The binder, an 85-residue helical minibinder, covers a surface of cobyrinic acid a,c-diamide synthase from Cyanophyceae where loops and helices present nonpolar side chains and exposed backbone among charged groups. All structures and outcomes here come from computational prediction, not measurement.

Target sequence: MIISFNNLKGGCGKSTSSVHICRYLLDKGYLVALVDSDSQATSSRWMEQLNEGIVKPKVFRLTDPDLIIDELPLIARNMDYTIIDGAGGLAEVQRATLLLADVVLIPIQPSFLDIDASEEMIKAVRRARTIRNGLPLAYTFLTRIVPNTLLLKDSLEFLKTFEDVPLLSTVIPQRQIAADVMGQGYTLFDEKSRPAKDLVKAYTNLFREVLDGSSHHSPS

Starting binder: SIEERIRQVERALSAVDNAQRDFMKPAWDFEDDYFERQAAGELSDEENEAALRILAVLKEIQDQFFAASNALYKLLIELREEARQ

Computed backbone of the complex, before any changes:
Amino acid sequence: MIISFNNLKGGCGKSTSSVHICRYLLDKGYLVALVDSDSQATSSRWMEQLNEGIVKPKVFRLTDPDLIIDELPLIARNMDYTIIDGAGGLAEVQRATLLLADVVLIPIQPSFLDIDASEEMIKAVRRARTIRNGLPLAYTFLTRIVPNTLLLKDSLEFLKTFEDVPLLSTVIPQRQIAADVMGQGYTLFDEKSRPAKDLVKAYTNLFREVLDGSSHHSPS
Amino acid sequence: SIEERIRQVERALSAVDNAQRDFMKPAWDFEDDYFERQAAGELSDEENEAALRILAVLKEIQDQFFAASNALYKLLIELREEARQ
């Protein structure tokens, strides 16, 4: 099963989400690959920096769209799950992943520019579905919440209009602890503090929403 | 040849996508700074109005890049389908 995190804007939680779904699946005993397609290499560097004894996926760096098309299916045949940390701002790479992913997750920060970029990603999913006869499945989810703002309310109303790319109910808050654990060579699963446990619970709820709600499982 | 037309469109799409990426980085940096300063109460009403005018222009330019990229990608799909026949 190929799961991709896609959006045009960097820094919207794609790498953190990608790393943590890998750990969630590894802890369940699955064979997992991580494909880092971002030019900043955040998720692959995170995996290189992990302290001794911390479980990690098989890591690949594929930043060329032609290499993604050619190699991603071969990687996925040997894995229960293949997680793609999508490129920020590399539209050719994102288009290639939409042609191959089974599930696409679109993290969204409420902003003037990111909402428009998110709509364009939804349009790209629809184009891929025309080519692929209804694939990929796709969902949006919110990151970085500013409670009780008009911008948040307007963003929620807008995103809920896309019935074919549903907004997930789980929200992933942006927390400093995610950056701290990366710098220490850990994941959030390895950190015992209350802020880390709360964020792990949020990610676990997100991953259950996606994996339990998806009709296209391909671990076989 | 159809293959040569495909390569020409691929280069044009790559050029548009690269320009869009180079535009969007500073545009998002400006927007992020605006929200941080607004949340900190660091903007006068005059400064806030000026920032919103700038964001409106950045948004319009972003929409134009999306339109150009989408037009070239649609053409590329059509040419690739033609080449398979």
């Amino acid at each position: 099963m190929i799961i991709s995190f896609n959006n045009l804007k960097g820094g919207c939680g794609k790498s953190t989400s990608s790393v943590h779904i890998c750990r969630y699946l590894l802890d369940k005993g699955y064979l997992v690959a991580l494909v880092d397609s971002d030019s900043q290499a955040t998720s692959s560097r995170w995996m290189e920096q992990l302290n001794e004894g911390i479980v990690k996926p098989k890591v690949f760096r594929l930043t060329d769209p032609d290499l993604i098309i050619d190699e991603l299916p071969l990687i996925a045949r040997n894995m229960d799950y293949t997680i793609i940390d999508g490129a920020g701002g590399l539209a050719e790479v994102q288009r290639a992943t939409l042609l191959l992913a089974d599930v696409v997750l679109i993290p969204i920060q409420p902003s003037f520019l990111d909402i428009d970029a998110s709509e364009e990603m939804i349009k790209a999913v629809r184009r891929a579905r025309t080519i692929r006869n209804g694939l990929p499945l796709a969902y949006t989810f919110l990151t970085r919440i500013v409670p009780n703002t008009l911008l948040l309310k307007d963003s929620l109303e807008f995103l809920k209009t896309f019935e074919d790319v549903p907004l997930l109910s789980t929200v992933i808050p942006q927390r400093q602890i995610a950056a701290d654990v990366m710098g220490q060579g850990y994941t959030l699963f390895d950190e015992k503090s209350r802020p880390a446990k709360d964020l792990v619970k949020a990610y676990t709820n997100l991953f259950r929403e996606v994996l339990d709600g998806s009709s296209h499982h391909s671990p076989s | 040849s159809i293959e040569e037309r495909i390569r020409q469109v691929e280069r044009a799409l790559s050029a548009v996508d690269n320009a869009q990426r180079d535009f969007m980085k500073p545009a998002w940096d400006f927007e992020d700074d605006y929200f941080e300063r607004q949340a900190a109460g660091e903007l006068s009403d005059e400064e806030n109005e000026a920032a919103l005018r700038i964001l409106a222009v950045l948004k319009e330019i972003q929409d134009q890049f999306f339109a150009a990229s989408n037009a070239l990608y649609k053409l590329l799909i059509e040419l690739r389908e033609e080449a398979r026949q």

## Trial 1: E31L/F66K

In the binder's first helix, Glu31 lies against target residues Ser111 to Leu113, hydrogen-bonding to Ser111 and the backbone of Phe112 and Leu113. In its second, Phe66 contacts the target's Leu8, Ala117 and Glu120. Predicted affinity falls sharply, and no reliable complex emerges. Leucine cannot accept those hydrogen bonds and lysine charges a largely nonpolar contact; either could be responsible.

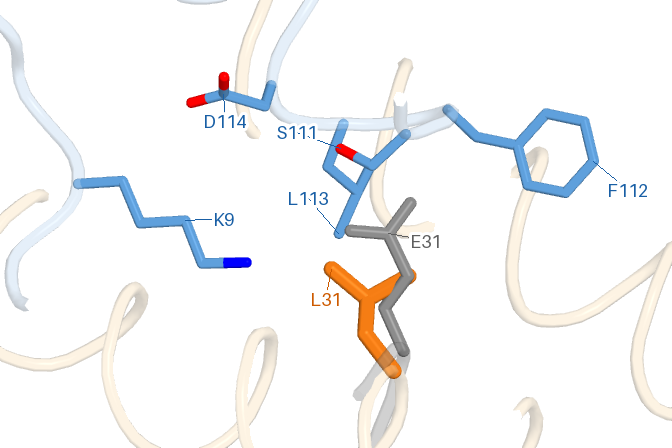
E31L overlaid on the earlier pose near target Lys9 and Ser111 to Asp114, with the old side chain gray, the new orange and target residues blue. These views use one predicted model apiece and draw its polar contacts as dashes; the description keeps to bonds found in a majority of the models.

## Trial 2: L52F/S69T

On the binder's second helix, Leu52 rests on target Phe112 and Ser69 hydrogen-bonds to target Arg95. Predicted binding is essentially unchanged, and the starting design stays. Phe52 finds no lasting partner and Thr69 only grazes Arg95, while binder Leu13 now meets that arginine. Both original contacts may be dispensable.

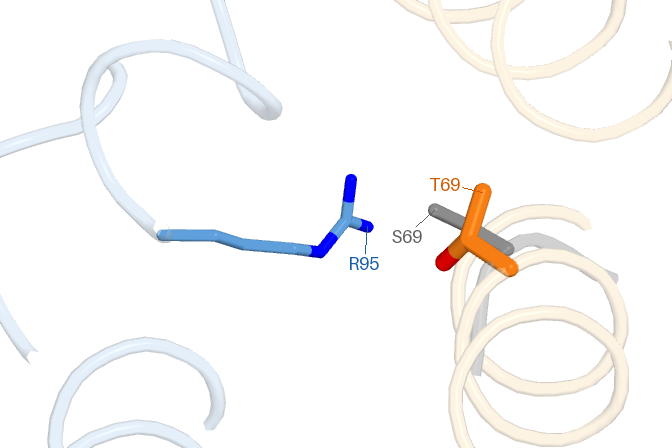
S69T beside target Arg95.

## Trial 3: E31I/F66R

These swaps replace binder Glu31, bonded to the target's Ser111 loop, and Phe66, which covers target Leu8 and Ala117. The pair is disfavored by the calculation. With the binder's placement uncertain, lost hydrogen bonds and lost aromatic packing are both plausible causes.

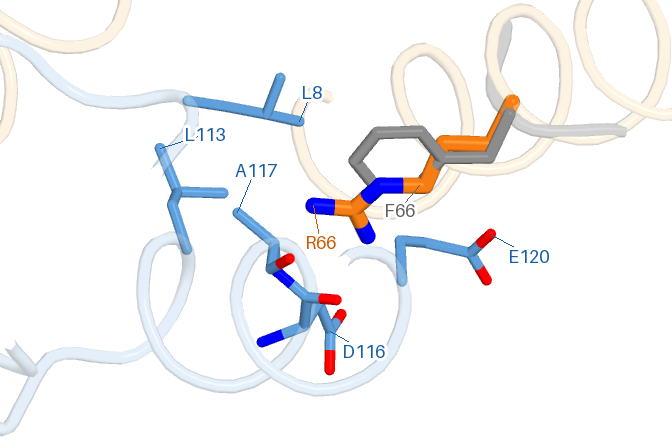
F66R overlaid on the earlier pose near target Leu8, Ala117 and Glu120.

## Trial 4: A27L/Y73R

Binder Ala27 brushes target Leu113, and binder Tyr73 lies against target Arg95. The variant is predicted to bind much more weakly and cannot be placed reliably. Arg73 could repel Arg95, or the bulkier Leu27 could crowd Leu113.

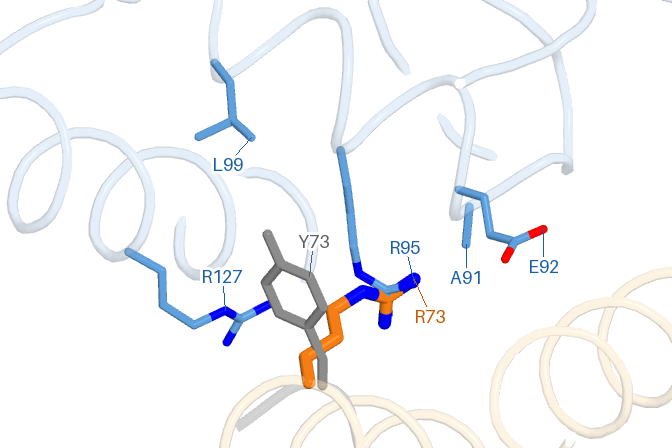
Y73R overlaid on the earlier pose near target Glu92, Arg95 and Leu99.

## Trial 5: L52R/I77V

Binder Leu52 contacts target Phe112, whereas binder Ile77 scarcely reaches target Ile131. Together the swaps are expected to hurt, and the binding mode becomes uncertain. Position 52 tolerated phenylalanine, so a charge may suit it less, though the shorter Val77 could contribute.

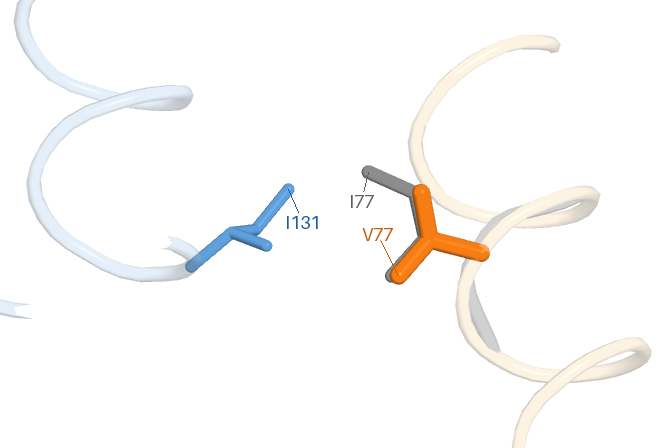
I77V overlaid on the earlier pose near target Ile131.

## Trial 6: E31I

This swap alone removes the binder carboxylate that bonds to target Ser111 and the Phe112 and Leu113 backbone. It is predicted to diminish binding greatly, leaving no dependable model of the complex. Isoleucine probably strands backbone NH groups that need an acceptor.

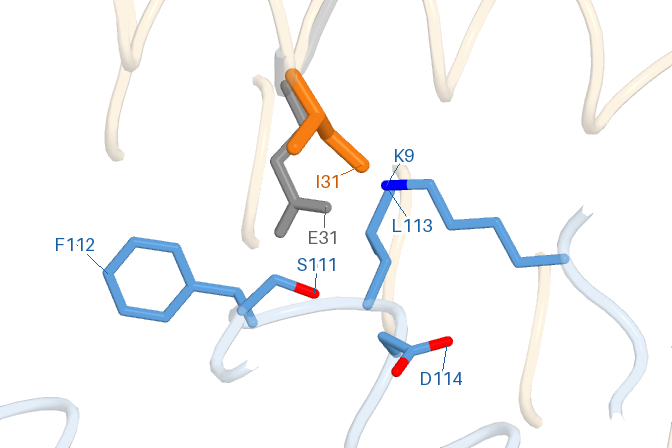
E31I overlaid on the earlier pose near target Ser111, Phe112 and Leu113.

## Trial 7: F35L

Phe35, on the binder's first helix, sits against target Ser111, Phe112 and Leu151. Predicted affinity rises, making this the running best. Leu35 keeps Ser111 and Leu151 but releases Phe112. A smaller aliphatic group may fit more easily than a rigid ring.

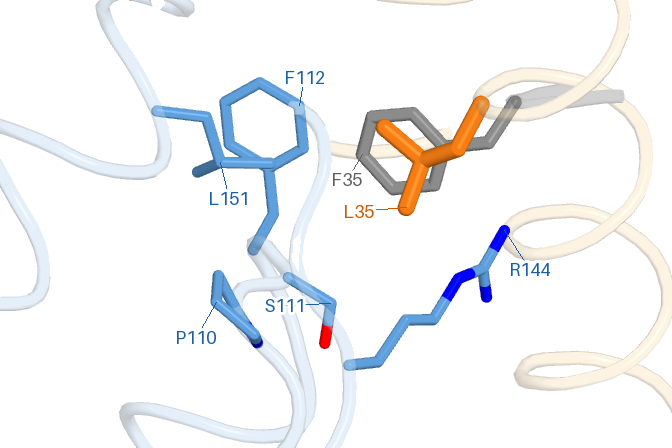
F35L among target Ser111, Phe112 and Leu151.

## Trial 8: L35E

The binder's new Leu35 touches target Ser111 and Leu151. The calculation strongly disfavors glutamate here and yields no trustworthy arrangement. Shielding a charge from water in this mostly nonpolar site is probably costly.

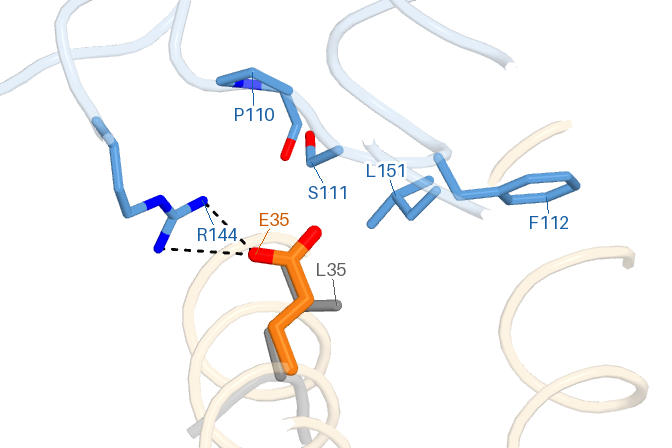
L35E near target Ser111, Phe112 and Leu151.

## Trial 9: E31K/L52R

Binder Glu31 caps the target backbone at Phe112 and Leu113, while binder Leu52 meets the Phe112 side chain. Predicted affinity falls steeply, and the binder has no well-defined position. Lysine cannot accept the backbone hydrogen bonds and may repel target Lys9, but Arg52 could share the blame.

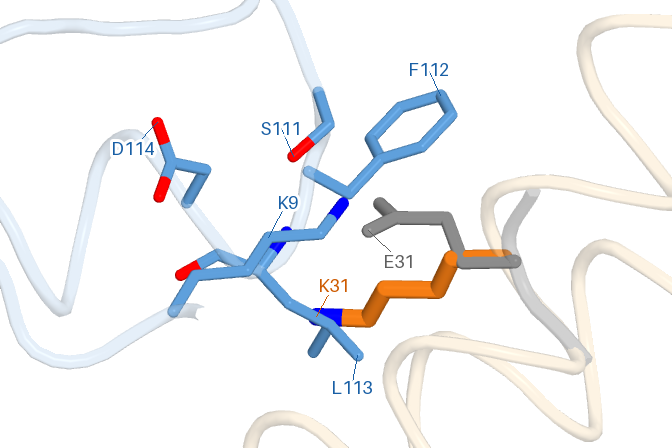
E31K overlaid on the earlier pose near target Lys9, Ser111, Phe112 and Leu113.

## Trial 10: R21K/E31D

In the running best, binder Arg21 hydrogen-bonds to target Ser39 and lies on Gly89 and Leu90; binder Glu31 holds the Ser111 loop. The variant is predicted to bind more tightly, and both swaps are kept. Lys21 retains only the Ser39 bond. Asp31 preserves the loop hydrogen bonds and adds a salt bridge to target Lys9, while binder Gln20 and Phe66 reach target Leu90. Keeping the carboxylate likely sets this apart from earlier swaps at 31, although neither change is tested alone.

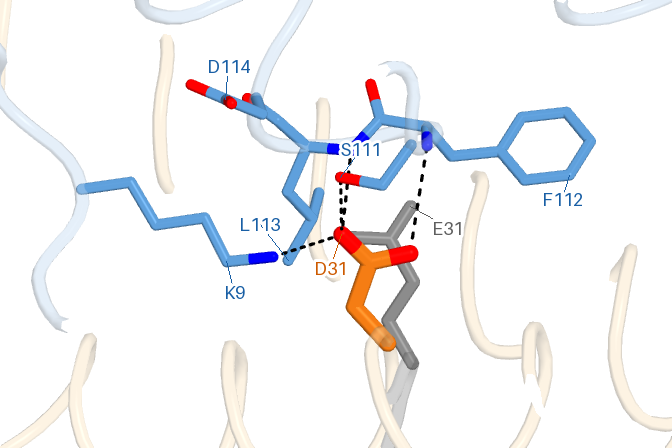
E31D near target Lys9, Ser111, Phe112 and Leu113.

## Trial 11: W28F/Q38A

Binder Trp28 spans target Leu8, Lys9, Gly10 and Leu113; binder Gln38 has no consistent partner. This pair is expected to help and joins the running best. Phe28 contacts target Lys9, Leu113 and Asp114, Ala38 stays clear, and binder Leu35 gains target Phe112 and Leu152. The smaller ring may let the helix settle better, though alanine's preference for helices could also matter.

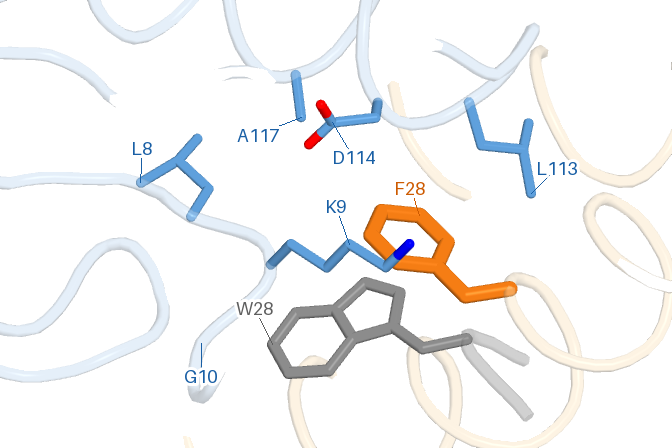
W28F among target Leu8, Lys9, Leu113 and Asp114.

## Trial 12: Y73Q

Binder Tyr73 now lies across target Glu92 and Arg95. Glutamine is predicted to diminish binding. It touches only Arg95, and binder Met24 and Leu35 lose target Leu8 and Leu152, respectively. A broad ring probably covers these long charged side chains better.

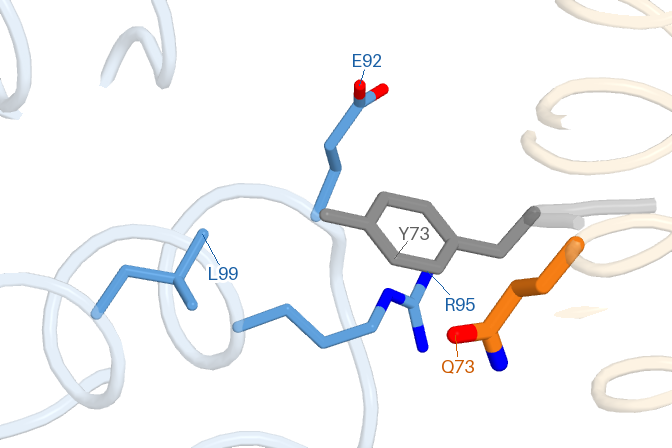
Y73Q beside target Glu92 and Arg95.

## Trial 13: F28Y/N70D

Binder Phe28 meets target Lys9, Leu113 and Asp114, and binder Asn70 hydrogen-bonds to target Arg95, Glu120 and Arg127. The calculation disfavors the combination. Tyr28 loses Asp114, and Asp70 keeps only Arg127, as a salt bridge. An amide can both donate and accept hydrogen bonds, which may suit these mixed charges better, but the added hydroxyl at 28 may also cost something.

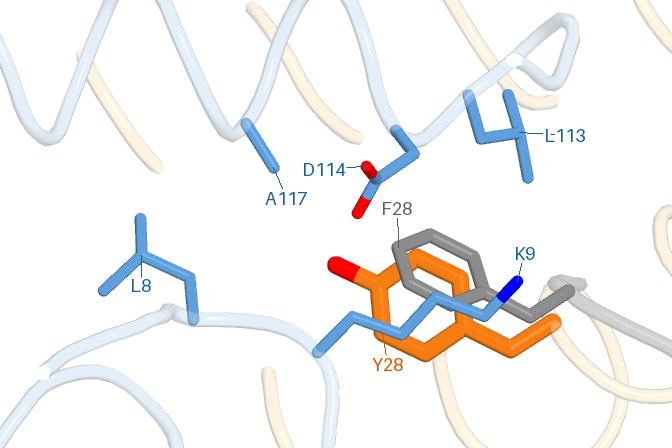
F28Y near target Lys9, Leu113 and Asp114.

## Trial 14: L13K

Leu13, early in the binder's first helix, only skims target Glu92 and Arg95. With lysine, predicted affinity falls. Lys13 forms a salt bridge with Glu92 and bonds to the target's Leu90 backbone, but also approaches Arg95. Binder Ser69 and Asn70 lose bonds to target Arg95 and Arg127, respectively, so repulsion and rearrangement may outweigh the gains.

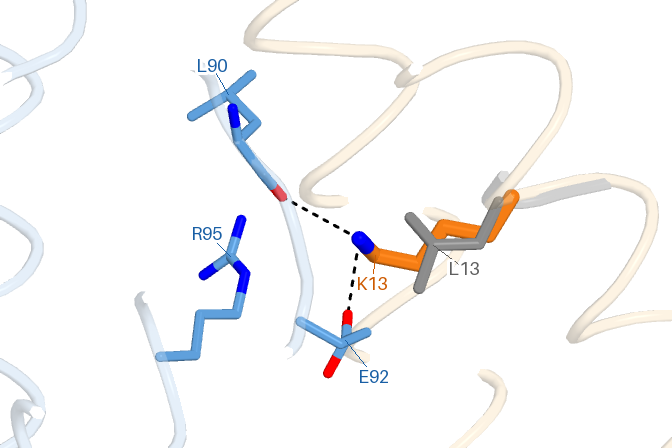
L13K near target Leu90, Glu92 and Arg95.

## Trial 15: L35M

Binder Leu35 now nestles against target Ser111, Phe112 and Leu152. Methionine makes little difference to predicted binding, so leucine stays. Met35 keeps the same partners, suggesting that either aliphatic side chain fills the site adequately.

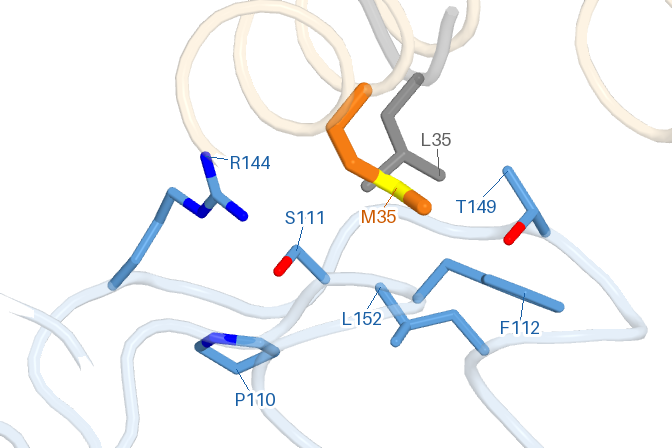
L35M among target Ser111, Phe112 and Leu152.

## Trial 16: Q20A/A39E

Binder Gln20 makes marginal contact with target Leu90, and binder Ala39 has no stable partner. The swaps are predicted to boost binding and enter the running best. Ala20 remains marginal, while Glu39 reaches target Pro147. Binder Asp17 and Phe66 gain contact with Leu90, and Lys21 bonds to its backbone, though binder Asp32 loses a salt bridge to target Arg144. Either extra room near Leu90 or the longer reach at 39 could explain the gain.

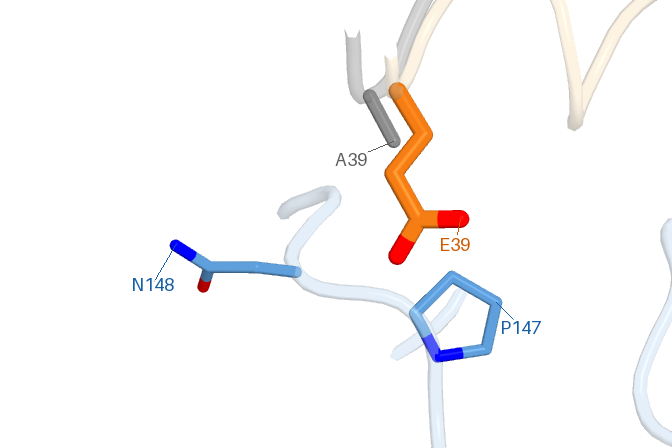
A39E beside target Pro147 and Asn148.

## Trial 17: M24V/R80K

Binder Met24 rests on target Leu8, and binder Arg80 forms a salt bridge with target Glu92. The variant is predicted to bind more weakly. Val24 hardly reaches Leu8, Lys80 leaves Glu92 and merely brushes target Asp66, and binder Lys21 loses its backbone bond. Both replacements may be too short.

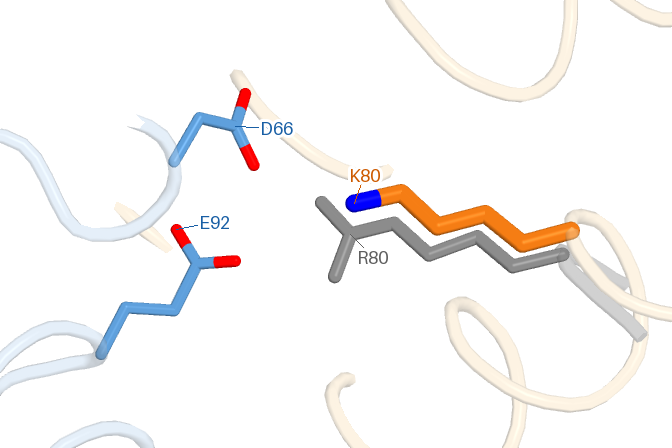
R80K near target Asp66 and Glu92.

## What the target wants

The best design comes from trial 16. It carries Q20A/R21K/W28F/E31D/L35-for-Phe35 chemistry alongside Q38A/A39E, and is predicted to bind much more tightly than the start, with a confidently modelled interface.

Final binder: SIEERIRQVERALSAVDNAAKDFMKPAFDFDDDYLERAEAGELSDEENEAALRILAVLKEIQDQFFAASNALYKLLIELREEARQ

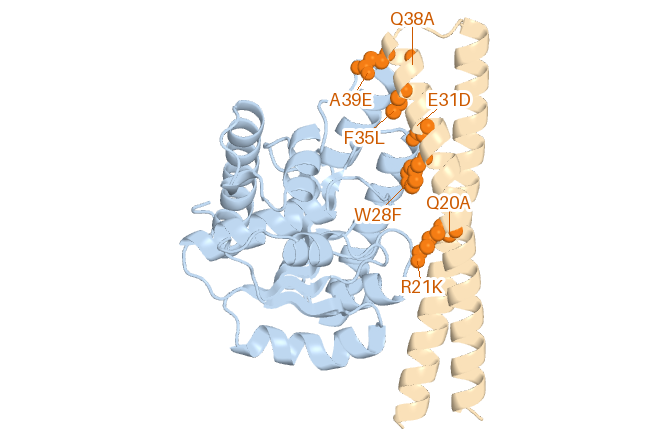
The final complex, with the target pale blue, the binder pale orange and side chains that differ from the start as orange spheres.

The predictions most clearly favor a carboxylate at binder position 31, facing target Ser111 and the Phe112 and Leu113 backbone; an aliphatic leucine or methionine at 35, beside target Leu152; and tyrosine over glutamine at 73, across target Glu92 and Arg95.

With less certainty, because the swaps came in pairs, they favor binder Phe28 against target Leu113, Phe66 and Met24 over target Leu8, and neutral Asn70 among the target's mixed charges. The same caution applies to binder Lys21 at the Leu90 backbone, Glu39 on Pro147 and Arg80 opposite Glu92.

The calculations argue against nonpolar or positive side chains at binder position 31, glutamate at 35 and lysine at 13, near target Arg95. Positive charges at 52, 66 and 73 are also suspect, though none is tested alone.